A nanobody against a bacterial ferredoxin

The starting design was a nanobody modelled against a bacterial ferredoxin, lying across a patch of loops and the edges of neighbouring helices.

Target: MSPANRIEITVDRALCIGSGDCVDTAPDVFQLDDEDKAVVVDADGAPLEDVIAAAGNCPVAAIFVVGEDGDLYP

Starting nanobody: QLQLVESGGGLVQAGGSLRLSCTASGSAWSMGWFRQGPGKEREFVAVIDDRGVRIYYVDSVKGRFTISRDNAKNTLYLQMNSLKSEDTAVYYCAAVERLDGIPYFYWGKGTRVTVSS

Predicted complex (target, then binder):
Amino acid sequence: MSPANRIEITVDRALCIGSGDCVDTAPDVFQLDDEDKAVVVDADGAPLEDVIAAAGNCPVAAIFVVGEDGDLYP
Amino acid sequence: QLQLVESGGGLVQAGGSLRLSCTASGSAWSMGWFRQGPGKEREFVAVIDDRGVRIYYVDSVKGRFTISRDNAKNTLYLQMNSLKSEDTAVYYCAAVERLDGIPYFYWGKGTRVTVSS
Repeated sequence: MSPANRIEITVDRALCIGSGDCVDTAPDVFQLDDEDKAVVVDADGAPLEDVIAAAGNCPVAAIFVVGEDGDLYP
Repeated sequence: QLQLVESGGGLVQAGGSLRLSCTASGSAWSMGWFRQGPGKEREFVAVIDDRGVRIYYVDSVKGRFTISRDNAKNTLYLQMNSLKSEDTAVYYCAAVERLDGIPYFYWGKGTRVTVSS
């Protein structure tokens, strides 16, 4: 069965610059699509702290992590 | 709240140059430029981090635009050379301020650049 608590990782495509910083930090969670925008390929691909580190490395703050009880990152 | 004020926009002929400035009311981690052309969505142009080490450009401006900043003056610059009509847009300064590890994103009000052929 799925876990009771899930996280949602969202990339603001309008802000995303395609720098690849999130992919470098968490390549099993983020990849660049064919428009050079970050997309989530596996929300469970790394521990939460690594997902948050990847989001924090984004120079335009385009990555958001939300849990059932509200924002986890920022 | 971080305030961002752009200047330097104007009318220029194709092939010409302009230098945009953006003064921030305080220190920012990253600063950058976005632009919105007539009938288009706002698009990324360039961004620079606080150390000037991480610098990114959209492909269409590489080799023509140079982003820089002067941290002593809290001022961001965009040197735009070899301007083309498709560079016509409102250019928005953007900045990310980090407070206790939390990013806050701010926009300026924009400065208009018109490139005539």

Numbering runs sequentially along each chain, without an antibody scheme. The middle of the interface was largely nonpolar. The binder's F34, F105 and W107 gathered around target L15, while its F44 and Y56 covered target I17. Binder W29 and S30 lay against target P59, and binder V96 and F105 against target V60. Binder P103 reached the target's A61, Y73 and P74. Two binder arginines added polar contacts, R54 forming a salt bridge with target D21 and R98 a hydrogen bond to the backbone of target G56.

All structures here were computed, and every verdict on binding came from a prediction of the interface, not a measurement. Each step altered the best design so far, the parent, and its changes were kept only if the result surpassed it.

Step 1, S30→N + F105→M, made predicted binding much stronger. N30 kept serine's packing and backbone hydrogen bond with target P59, and M105 took over the ring's contacts with target L15 and V60. Nearby, binder V47, I102 and P103 gained packing on target V60, P74 and G56 respectively, although hydrogen bonds to target N57 and D21 were lost. A flexible methionine may have let the surfaces settle together, but neither change was tested alone. Both were carried forward.

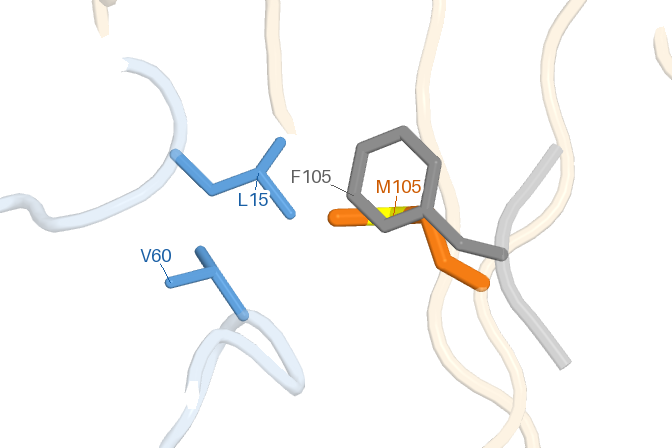
Binder F105→M beside target L15 and V60, with the old side chain gray, the new one orange and target residues blue. Throughout, dashed lines are the polar contacts of just the one model drawn; the text goes by what most predictions agree on, which may be fewer bonds.

In step 2, N30→S + M105→R, the modelled interface deteriorated sharply. The parent's contacts with target P59, L15 and V60 gave way to no reliable binding arrangement. Serine had been workable at the start, so the likelier culprit was a charged arginine in a nonpolar patch.

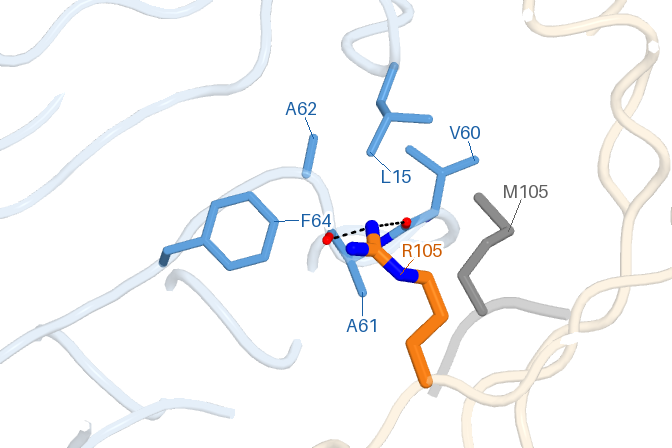
Binder M105→R with target L15, V60, A61, A62 and F64.

Step 3, W29→M + P103→M, was predicted to be severely damaging. The tryptophan had covered target N57, C58 and P59, and the proline target G56, A61 and Y73. With methionines the nanobody could not be placed with confidence, perhaps because flexible chains supplied neither the broad aromatic face nor the compact ring.

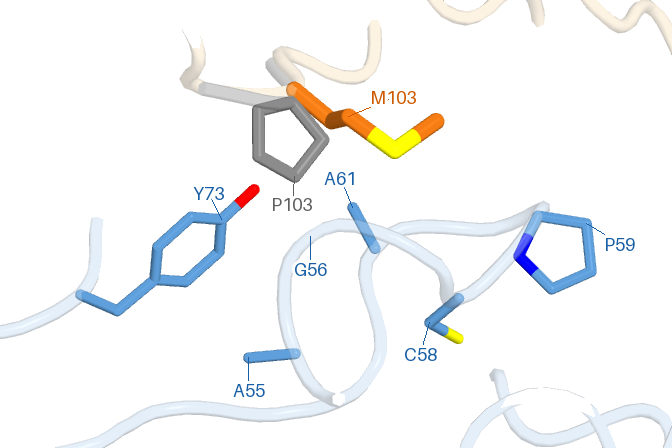
Binder P103→M among target A55, G56, C58, P59, A61 and Y73.

With R54→H + R98→H in step 4, predicted binding was far weaker. The arginines had supplied the salt bridge to target D21 and the hydrogen bond to target G56, and no convincing complex emerged without them. Histidine is shorter and mostly neutral, so it probably could not reproduce those links.

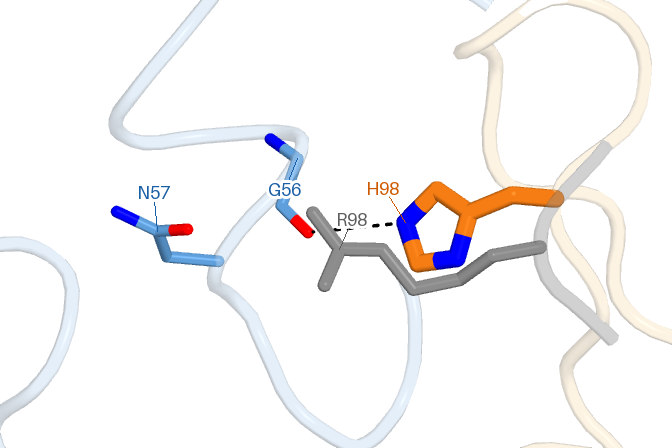
Binder R98→H near target G56 and N57.

Step 5 introduced I102→D + M105→V, and the modelled interface deteriorated greatly. I102 had packed against target Y73 and P74, whereas aspartate only grazed P74. The shorter V105 still touched target L15 but no longer reached V60. Binder W29 and N30 also lost packing on target C58 and P59 respectively, suggesting that reduced nonpolar coverage loosened the wider fit.

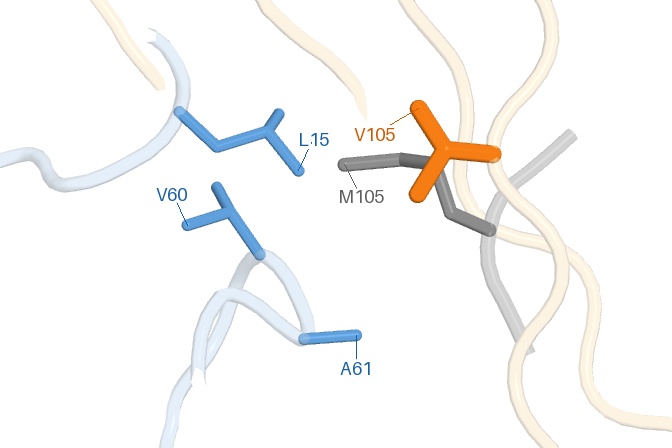
Binder M105→V beside target L15, V60 and A61.

N30→H + Y56→N, in step 6, left predicted binding much weaker. In the parent, N30 hydrogen-bonded to the backbone of target P59 and Y56 rested on target I17 and S19. The variant had no dependable placement. Histidine may have crowded the first site, or asparagine may have left the second uncovered.

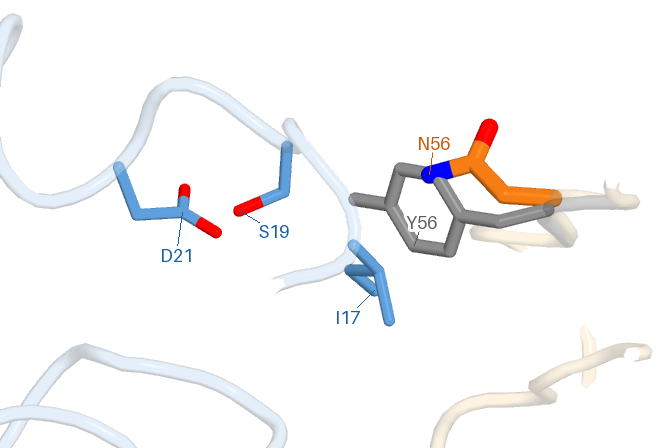
Binder Y56→N, laid onto the parent's pose, with target I17, S19 and D21.

Step 7, R98→K + Y104→E, was predicted to be highly damaging. R98 had bonded to the backbone of target G56, while Y104 had no persistent target contact, and the variant's position was uncertain. Lysine keeps the charge but lacks arginine's spread of hydrogen-bond donors; alternatively, glutamate may have disturbed the binder's own loop.

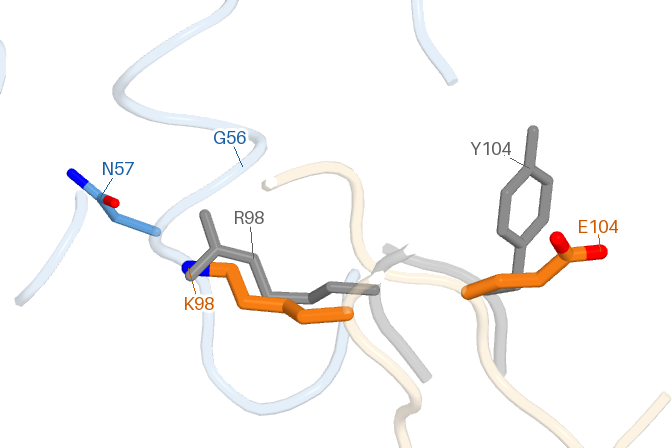
Binder R98→K + Y104→E with target G56 and N57.

After N30→T + V96→L in step 8, predicted binding was weaker. Threonine preserved the packing and hydrogen bond at target P59, and leucine reached target A61 as well as V60. However, binder W29, I102 and P103 lost contact with target C58, P74 and G56 respectively, though P103 picked up P74. The larger leucine or the branched threonine may have nudged the surrounding surface out of register.

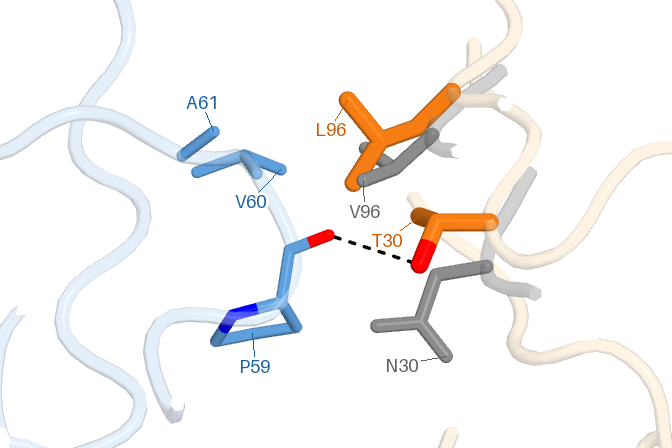
Binder N30→T + V96→L beside target P59, V60 and A61.

Step 9, R98→H + I102→L, brought a steep deterioration in the modelled interface. The old residues had held target G56, Y73 and P74, and the new pair gave no trustworthy pose. Leucine is the more conservative replacement, which pointed to the missing arginine without proving it responsible.

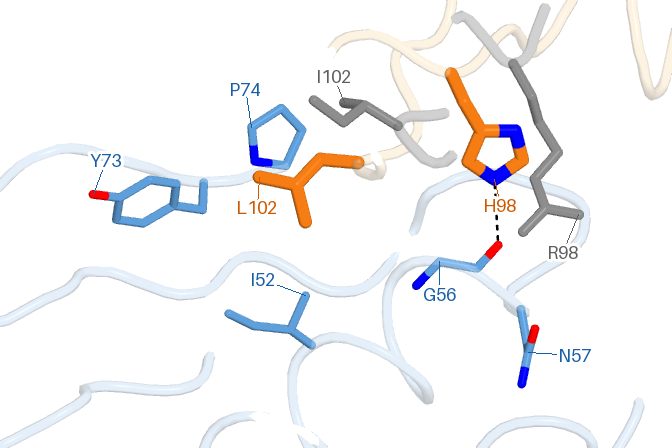
Binder R98→H + I102→L with target I52, G56, N57, Y73 and P74.

For N30→S + M105→V in step 10, predicted binding was far weaker. No credible pose replaced the parent's hold on target P59, L15 and V60. Valine had already fallen short of V60 in step 5, and giving up asparagine as well may have compounded that weakness.

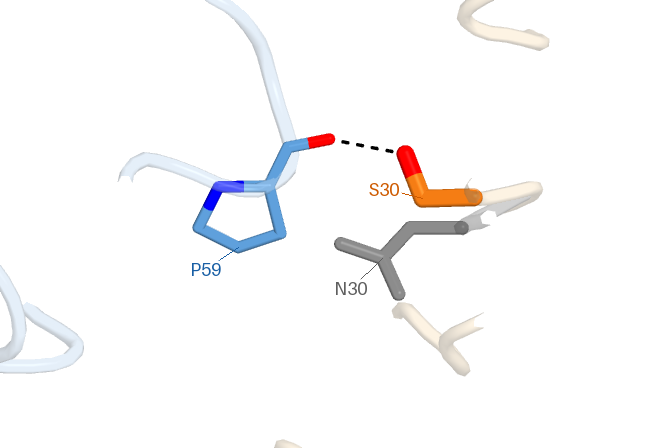
Binder N30→S next to target P59.

Step 11 combined W29→T + R98→T and was predicted to be very damaging. Both large side chains had engaged the target's stretch from G56 to P59, and without them the model found no settled arrangement. Threonine probably offered too little surface at one position and too little reach at the other.

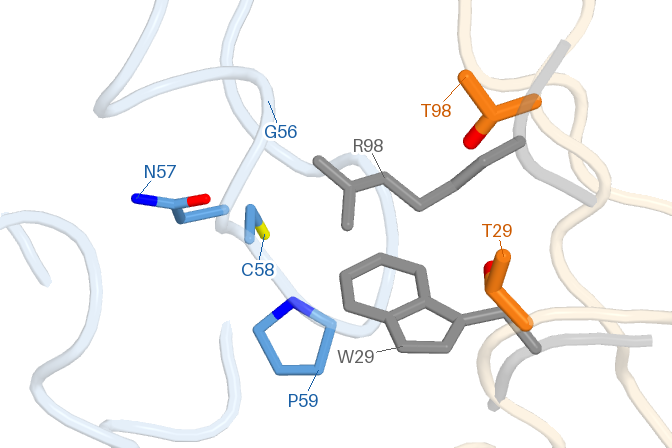
Binder W29→T + R98→T along target G56, N57, C58 and P59.

With R54→Y + G101→L in step 12, the modelled interface deteriorated badly. R54 had paired with target D21, and the backbone of G101 had hydrogen-bonded to target Y73. The variant could not be positioned reliably. Tyrosine cannot form a salt bridge, and leucine may have disfavoured a loop shape that glycine allowed.

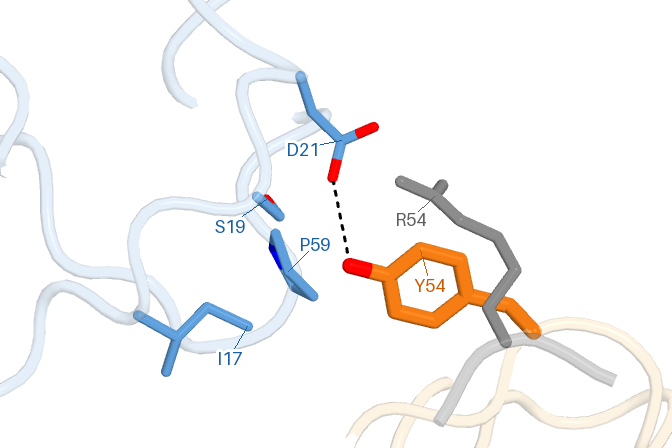
Binder R54→Y near target I17, S19, D21 and P59.

Step 13, V47→Y + P103→L, gave much weaker predicted binding. The valine had sat against target I17 and V60, and the proline against target G56, A61 and Y73. Both replacements were larger, so crowding was a plausible reason that no clear pose emerged.

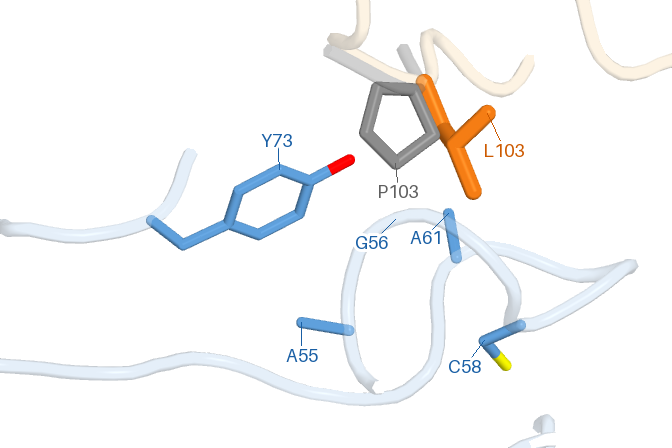
Binder P103→L among target A55, G56, C58, A61 and Y73.

In step 14, N30→L + V96→H was predicted to be strongly damaging. The parent's residues had met target P59 and V60, whereas the variant's placement was unresolved. Leucine has no side-chain group for hydrogen bonding, and histidine's polar ring was probably a poor partner for the target's valine.

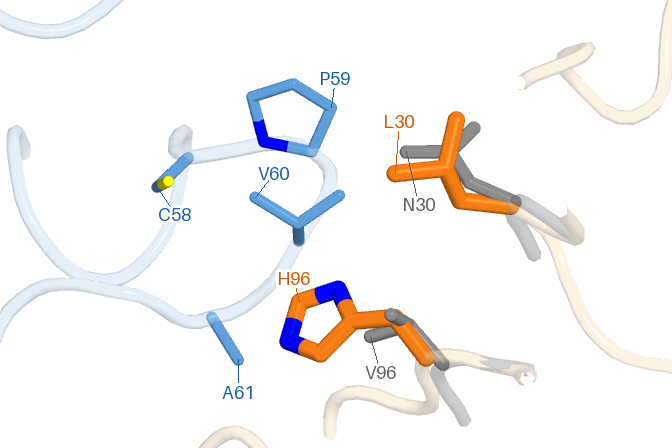
Binder N30→L + V96→H, laid onto the parent's pose, with target C58, P59, V60 and A61.

N30→V + R98→K followed in step 15, and predicted binding became far weaker. Both original residues had hydrogen-bonded to the target backbone, at P59 and G56, and no convincing complex remained. Valine cannot offer that bond from its side chain, and lysine's charge evidently did not suffice to rescue the pair.

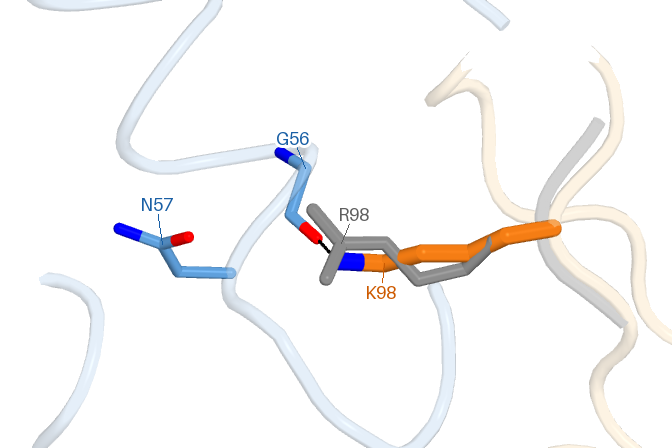
Binder R98→K beside target G56 and N57.

In step 16, Y56→R + M105→I, the modelled interface deteriorated markedly. R56 kept tyrosine's packing on target I17 and S19 and added hydrogen bonds to the backbone of target I17 and G18. I105 retained target V60 but lost L15, and binder V47 slipped off target V60. The lost packing may have outweighed the new bonds, though the contacts did not fully explain so large a decline.

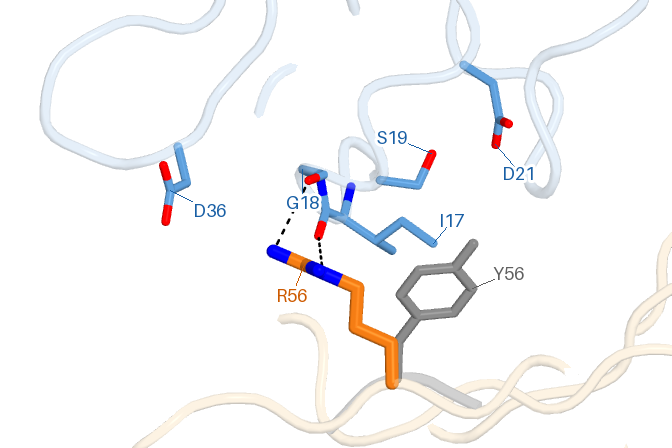
Binder Y56→R with target I17, G18, S19, D21 and D36.

Step 17, G52→K + P103→A, was predicted to be advantageous. Position 52 made no lasting target contact as either residue. A103 exchanged proline's packing on target G56, A61 and Y73 for a backbone hydrogen bond to Y73, while binder V47 lost touch with target V60. Alanine frees a backbone NH and relaxes the loop, which may explain the bond, but a contribution from lysine could not be excluded. This variant became the parent.

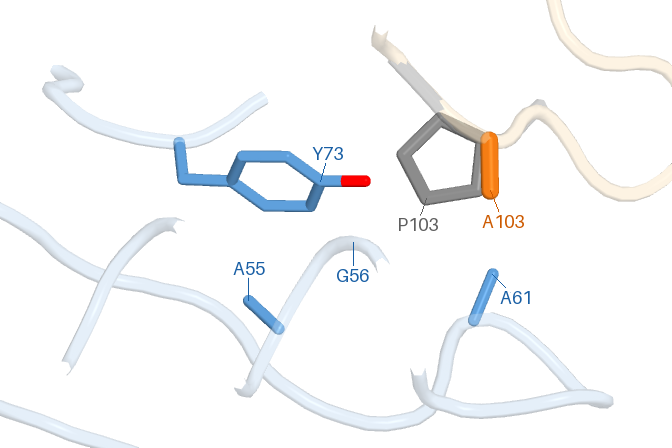
Binder P103→A beside target A55, G56, A61 and Y73.

Step 18 applied R54→L + V96→I to that parent, and predicted binding was much weaker. The salt bridge to target D21 and the packing on target V60 gave way to an uncertain pose. Losing the charge seemed the likelier cause, although extra bulk at position 96 had accompanied earlier declines too.

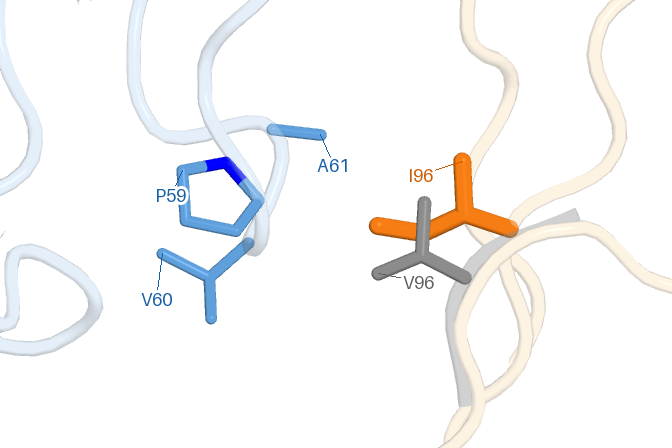
Binder V96→I near target P59, V60 and A61.

The best design came from step 17 and carried S30→N + G52→K + P103→A + F105→M. Its predicted binding was far stronger than the starting design's, and its interface was modelled with moderate confidence.

Final nanobody: QLQLVESGGGLVQAGGSLRLSCTASGSAWNMGWFRQGPGKEREFVAVIDDRKVRIYYVDSVKGRFTISRDNAKNTLYLQMNSLKSEDTAVYYCAAVERLDGIAYMYWGKGTRVTVSS

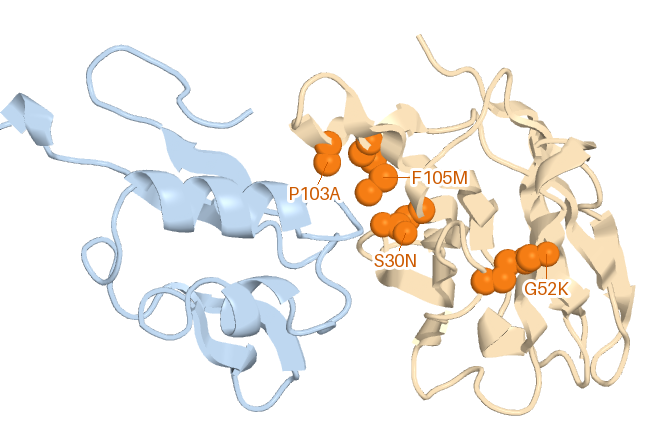
The whole final complex, with the target pale blue, the binder pale orange and side chains that differ from the start as orange spheres.

For this target, the predictions favoured a closely fitted nonpolar centre. Binder F34 and W107 covered target L15, binder F44, V47 and Y56 covered target I17, and the broad ring of binder W29 lay over target N57 to P59. Target V60 was best served by a small valine at binder position 96 and a flexible, unbranched methionine at 105. Target Y73 and P74 suited a hydrophobic isoleucine at binder position 102, followed by a small alanine whose backbone bonded to Y73. Around that centre, the favoured polar contacts ran from binder N30 to the backbone of target P59, from binder R54 to target D21, and from binder R98 to target G56 and N57.

The predictions went against variants that replaced either arginine, gave up the aromatic rings at binder positions 29 or 56, added bulk at 47, 96 or 103, put charge at 102 or 105, or placed a branched valine or isoleucine at 105. Because every change came with a partner, these preferences are inferences from pairs, firmest where a position gave the same pattern with different partners.